Mutations in a nanobody modeled against the hydrogenase assembly chaperone HypC/HupF

The starting design was a nanobody (VHH) set against HypC/HupF from Eggerthellaceae, which it met with CDR2, CDR3 and one framework face. All structures were computed, and every outcome is a prediction drawn from them, not a measurement. Numbering is sequential along each chain.

Target sequence: MCLAIPARITEFKEGNIATVDILGVTRQISVDLTPQAMLDDYVLVHAGFAIEVVSQEDAQATLDLIDQIPELVDDME

Starting design: QVQLQESGGGLVQPGGSLRLSCAASGDTSSIDGMGWYRQSPGKQRELVATINSKGDTYHVYSVKGRFTISRENAKNAWYLQMNSLKPEDTGVYYCHARYGPSSYSWGQGTQVTVSS

A model of the two together, with the target as the first chain:
């Protein structure tokens, strides 16, 4: 199972592109699918797109789970 | 639910100014982010400026220094001050409000035309 990873939006760019922090790594992703996304929001990222905006609490819970069970970010069922 | 109404659009000459206003009604206490988008002819709706719940603002590069988003403290109105308008700024401007990670509303849009 592929797990979408929480990422924090740190910057927006032209063309509905956002810079995000994913586990300490900076990436650029599209926010075409999540027009409600704002600076400092957490989003779930899949295939270069933000696919869902999540609350800080839900993002932190997901990050805490990843920290406890690192296999969840590997495609395990 | 939140209803949004834009105002302040119109026809203006290049170099002119407009101020767009968005008034929110309904459960406005839940709004935790606001923004302005625009749709130019033949293009998709694109972000222009946002302001989050902390008051942090973002403006896309093409409008930075010319447009300023602002909000009322009560989260029931926000504005886009547009100065030094260019023909490229022509489009339908939509206000946008978020009131949860999956909950957001669009206004109906207001036309801005920059033409001599």
């Amino acid at each position: 199972m592929c797990l979408a990873i929480p990422a924090r939006i740190t910057e927006f760019k032209e063309g509905n592109i956002a810079t995000v922090d994913i586990l300490g790594v900076t990436r650029q992703i599209s926010v075409d699918l999540t027009p409600q996304a704002m600076l400092d929001d957490y989003v779930l990222v899949h295939a270069g797109f933000a696919i869902e905006v999540v609350s800080q609490e839900d993002a932190q819970a997901t990050l805490d789970l990843i920290d406890q069970i690192p296999e969840l970010v590997d495609d395990m069922e | 639910q939140v209803q949004l109404q834009e105002s302040g659009g119109g026809l203006v000459q290049p170099g002119g100014s407009l101020r767009l206003s968005c008034a929110a009604s309904g459960d406005t206490s839940s709004i935790d982010g606001m923004g302005w988008y625009r749709q130019s002819p033949g293009k998709q709706r694109e972000l222009v400026a946002t302001i989050n719940s902390k008051g942090d603002t973002y403006h896309v590069y093409s409008v930075k220094g010319r447009f300023t988003i602002s909000r009322e403290n009560a989260k029931n109105a926000w504005y886009l001050q547009m100065n030094s308008l260019k023909p490229e700024d022509t489009g339908v401007y939509y206000c946008h409000a978020r009131y949860g990670p999956s909950s957001y509303s669009w206004g109906q849009g207001t036309q801005v035309t920059v033409s001599s």

The framework lay along the target's Phe12, Glu14, Asn16 and Pro35. CDR2 reached target Phe12 and the loop around Met38, while CDR3 covered target Gln36, Asp41 and Val53 to Ser55. Each variant was built on and compared with the incumbent, the best design so far, initially this one.

The variant K54Q, Y58P, Y104D came out behind in the prediction. Lys54 had formed a salt bridge with target Asp40, Tyr58 had packed against target Phe12 and hydrogen-bonded to its backbone, and Tyr104 had rested on target Pro35 and Gln36. No reliable pose emerged, leaving the responsible mutation unknown.

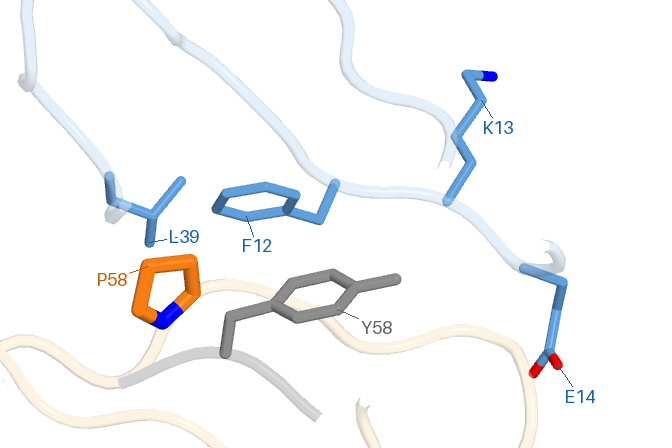
Y58P overlaid on the incumbent's pose near target Phe12 and Leu39, with the old side chain gray, the new one orange and target residues blue. Dashes in these pictures mark polar contacts in a single prediction; the discussion ignores those that don't recur across predictions.

Y58F, S102D and Y104P together were predicted to bind worse. Phenylalanine lacks the hydroxyl of Tyr58, proline removes the aromatic ring at 104, and aspartate adds charge where Ser102 had grazed target Gln36 and Val53. The new contacts could not be modeled with confidence.

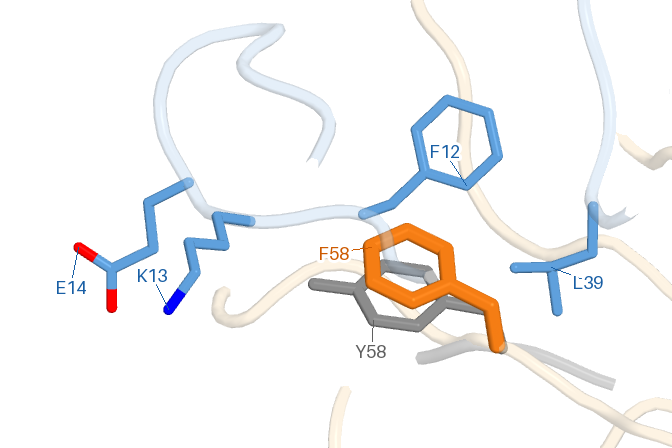
Y58F beside target Phe12, Lys13, Glu14 and Leu39.

G35V, in CDR1, left the prediction essentially unchanged. Gly35 had brushed target Met38, and valine brushed Pro35 as well. The binder's His96 gained packing against target Pro35 and a hydrogen bond to the Gln36 backbone, without evident benefit. Glycine was retained.

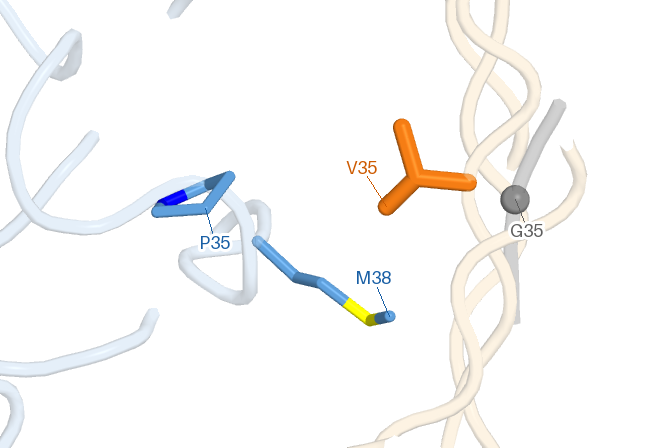
G35V beside target Pro35 and Met38.

R98S was predicted to destabilize the complex. Arg98, in CDR3, had lain along target Gln36 and Met38 and formed a salt bridge with Asp41. Serine is short and neutral, so the loss of both reach and charge probably explains why no dependable pose was found.

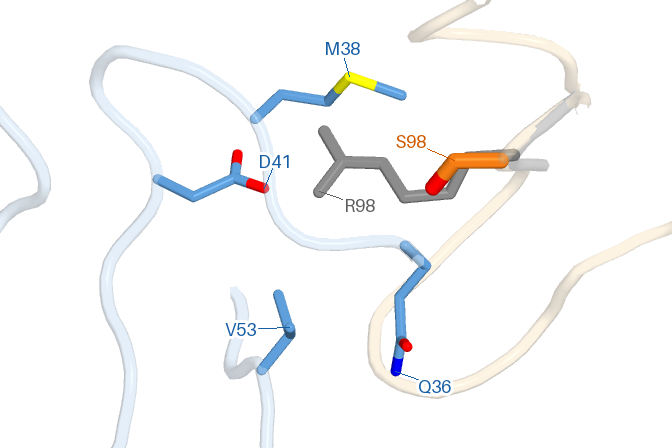
R98S overlaid on the incumbent's pose near target Gln36, Met38 and Asp41.

The combination N52D, H96R, P101R was inferior by the score. Asn52 had hydrogen-bonded to the backbone of target Leu39, His96 had packed against target Gln36, and Pro101 had covered target Val53 to Ser55. Three new charges may have suited these neutral contacts poorly, but the pose was too uncertain to tell.

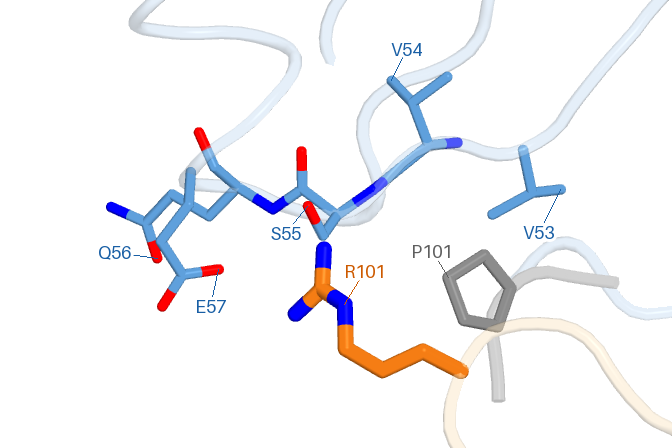
P101R overlaid on the incumbent's pose near target Val53 to Glu57.

With K54G, Y58E and R98W, predicted binding was worse and the placement uncertain. The variant gave up the binder's side of both salt bridges, to target Asp40 and Asp41, and replaced the ring against target Phe12 with an acid.

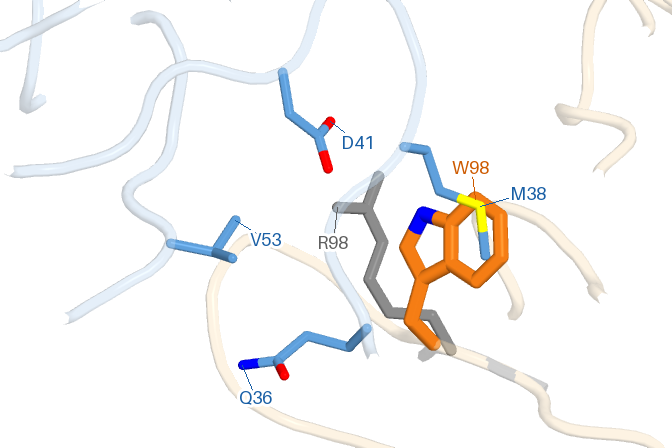
R98W overlaid on the incumbent's pose near target Gln36, Met38 and Asp41.

G33N, Y58R and Y104E jointly came out behind in the prediction. Gly33 had only skimmed target Met38, whereas the tyrosines had packed against target Phe12 and Pro35. Charged replacements may fit such nonpolar surfaces badly, though no reliable model showed their contacts.

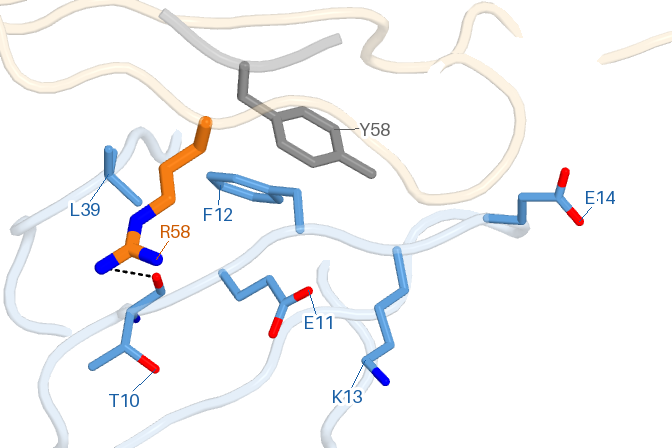
Y58R beside target Thr10 to Glu14 and Leu39.

The variant Y58T, H96F, R98Y was predicted to bind worse, with no settled pose. It shortened the side chain facing target Phe12 and put two new rings where His96 and Arg98 had met target Gln36. Tyrosine cannot supply the charge that had paired with target Asp41.

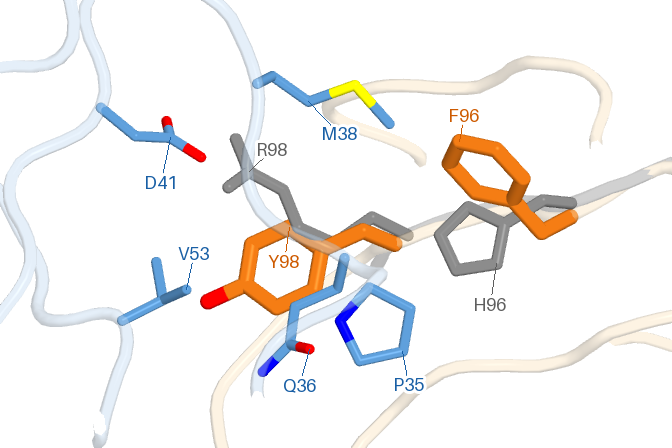
R98Y and H96F overlaid on the incumbent's pose near target Pro35, Gln36, Met38 and Asp41.

Y104R alone was inferior by the score and gave no trustworthy pose. Tyr104 had presented a flat ring to target Pro35 and Gln36, and a flexible, charged arginine was presumably a poorer match for that surface.

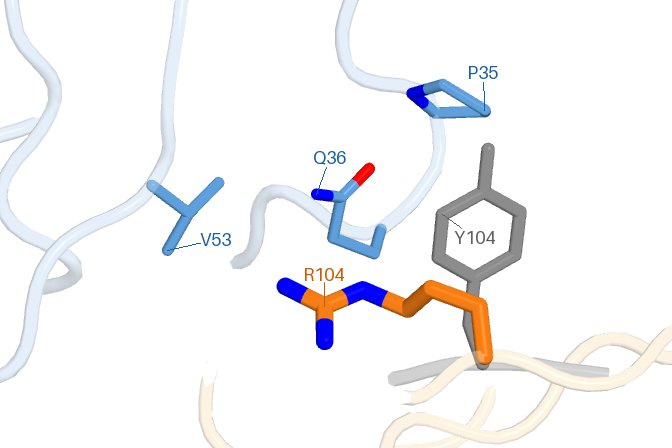
Y104R overlaid on the incumbent's pose near target Pro35, Gln36 and Val53.

Together, T50Y, I51L and S102H were predicted to destabilize the complex. Thr50 had packed against target Met38, while Ile51 had no consistent contact and Ser102 only marginal ones. Tyrosine might crowd Met38, but without a credible pose this remained conjecture.

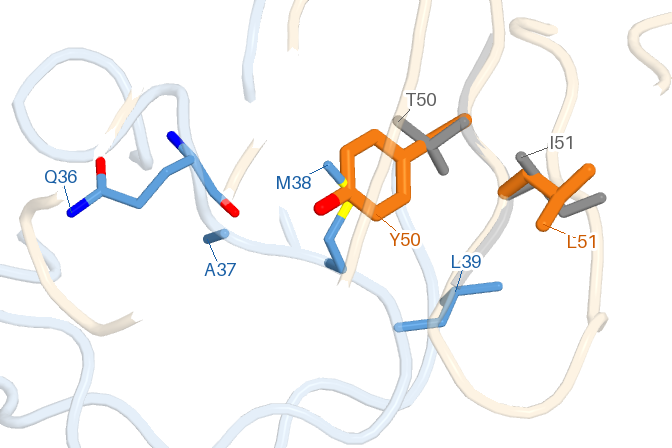
T50Y and I51L overlaid on the incumbent's pose near target Gln36 to Leu39.

The set N52G, P101L, Y104N came out behind in the prediction and could not be placed reliably. It removed the amide at 52, where the binder had bonded to the target's Leu39 backbone, and the ring over target Pro35. It also changed the residue covering target Val53 to Ser55.

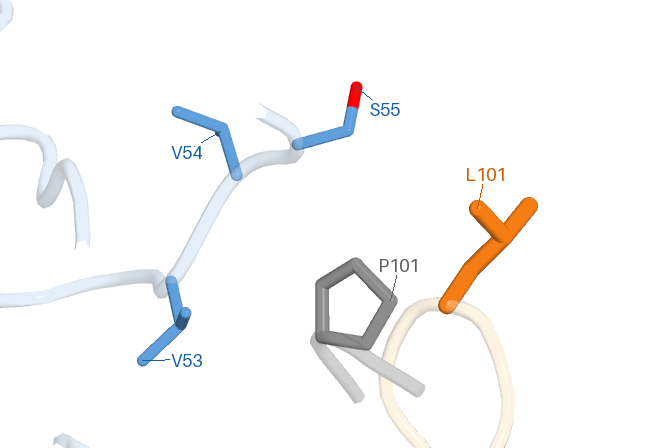
P101L overlaid on the incumbent's pose near target Val53, Val54 and Ser55.

For N52A, R98E and P101L, predicted binding was worse. The amide at 52 was again lost, and glutamate at 98 would be expected to repel target Asp41, the arginine's former partner. The pose was unresolved, and the leucine's contribution could not be separated.

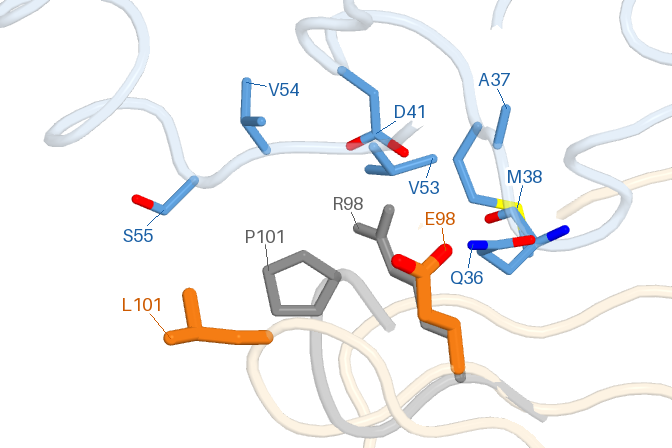
P101L and R98E overlaid on the incumbent's pose near target Gln36, Met38, Asp41 and Val53 to Ser55.

The variant D56S, P101L, Y104H came out far ahead in the prediction and became the incumbent. Asp56 had sat close to the like-charged target Asp40, whereas serine made no persistent contact. Leu101 kept proline's backbone hydrogen bond to target Gln36 and its packing on Val53 to Ser55, and His104 kept a ring against target Pro35 and Gln36. Relief of repulsion is a plausible cause, although no mutation was isolated. Leucine's two earlier setbacks may therefore have come from the accompanying mutations.

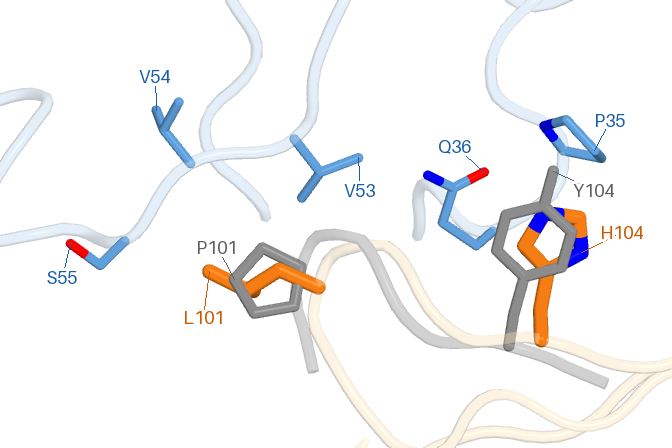
P101L and Y104H beside target Pro35, Gln36 and Val53 to Ser55.

Y58P, G100S and S102A together were superior by the score, and all were carried forward. Pro58 still packed against target Phe12 and Leu39 but lost the hydrogen bond to Phe12. Position 100 stayed out of steady contact, and Ala102, like serine, only grazed target Gln36. His104 gained a hydrogen bond to target Gln36 and Tyr61 gained packing on target Lys13, while binder residues 60 to 62 lost contacts with target Glu14. These exchanges did not clearly explain the gain, but proline at 58, part of an earlier setback, was evidently tolerated here.

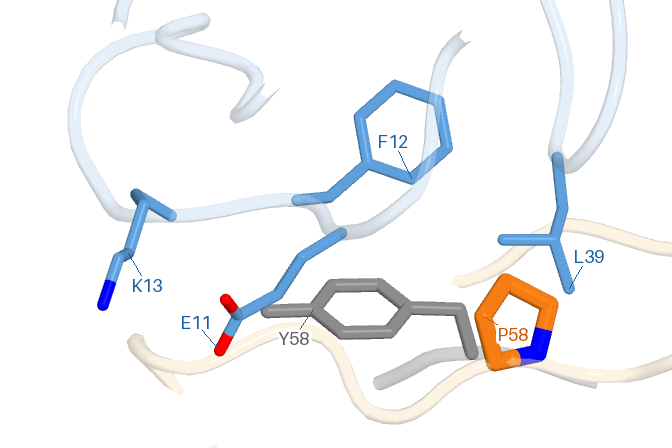
Y58P beside target Glu11, Phe12, Lys13 and Leu39.

G33R, I51K and L101F in combination were predicted to bind far worse. Two long, positive side chains replaced residues that had lightly touched target Met38, and a bulkier ring replaced the leucine on target Val53 to Ser55. Crowding was possible, but no reliable pose confirmed it.

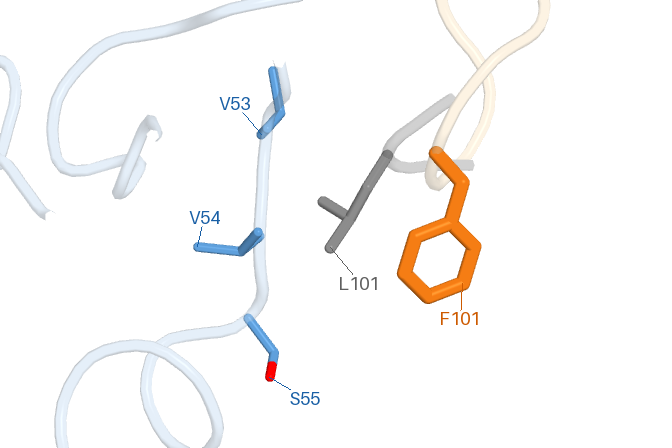
L101F overlaid on the incumbent's pose near target Val53, Val54 and Ser55.

The variant G33S, R98K, H104D fell far behind in the prediction, with no convincing pose. Arg98 had by now added a hydrogen bond to the target's Gln36 backbone, and lysine keeps its charge but not its branched hydrogen-bonding head. Aspartate removed the ring against target Pro35, and serine enlarged the residue near target Met38. Any of these could have contributed.

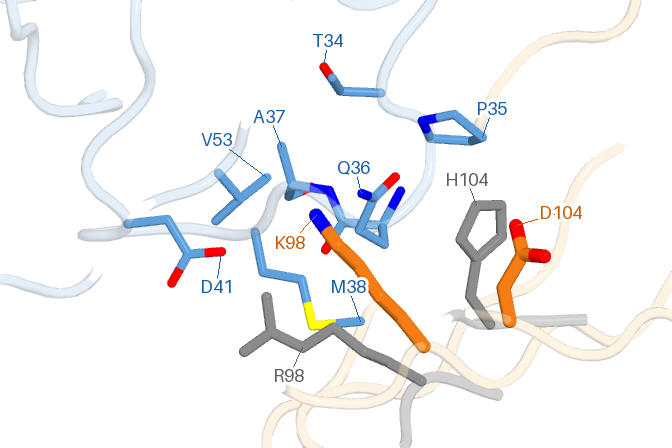
R98K and H104D overlaid on the incumbent's pose near target Pro35, Gln36, Met38 and Asp41.

P58N was predicted to stabilize the complex and was kept. Asparagine preserved proline's packing against target Phe12 and Leu39 and restored a hydrogen bond to the Phe12 backbone, a likely source of the gain. The binder's Glu46, Thr50 and Val60 gained packing on target Asn16, Phe12 and Lys13, respectively, while its Tyr37, Tyr61 and His96 each lost a packing contact.

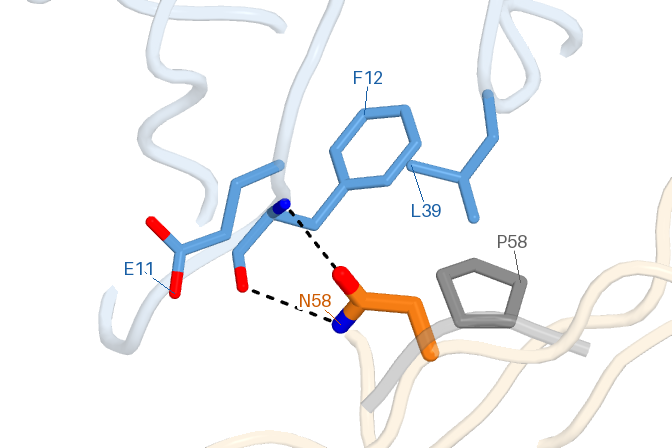
P58N beside target Glu11, Phe12 and Leu39.

This variant was the best overall, with a confidently modeled interface and far better predicted binding than the start. It carried D56S, Y58N, G100S, P101L, S102A and Y104H.

Final design: QVQLQESGGGLVQPGGSLRLSCAASGDTSSIDGMGWYRQSPGKQRELVATINSKGSTNHVYSVKGRFTISRENAKNAWYLQMNSLKPEDTGVYYCHARYSLASHSWGQGTQVTVSS

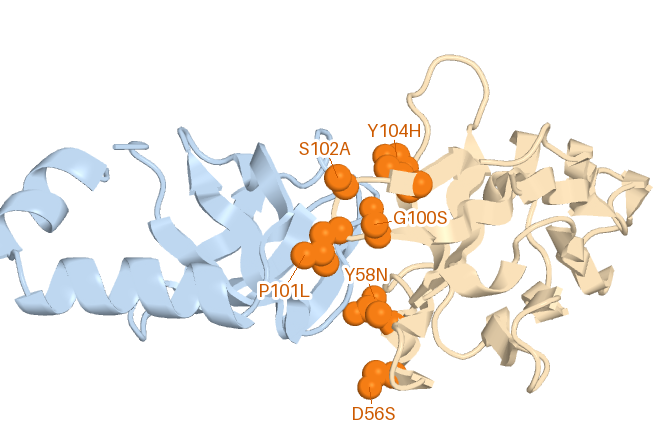
The whole final complex, with the target pale blue, the binder pale orange and side chains that differ from the start as orange spheres.

For this target, the predictions favor arginine at binder position 98, spanning target Gln36 and Met38 to reach Asp41, and an aromatic ring, histidine or tyrosine, at 104 against target Pro35 and Gln36. At 58 they favor asparagine, which both packed against target Phe12 and bonded to its backbone. With less direct evidence, they favor a moderately sized nonpolar residue at 101 over target Val53 to Ser55, asparagine at 52 for the target's Leu39 backbone, and a neutral residue at 56 near target Asp40. Framework residues 37, 45 to 47, 60 to 62 and 106 completed the modeled interface but were never varied. The predictions argue against shortening and neutralizing Arg98 or putting charge at 104 and, on the evidence of combined mutations only, against acids near the target's aspartates or bulky additions around its Met38.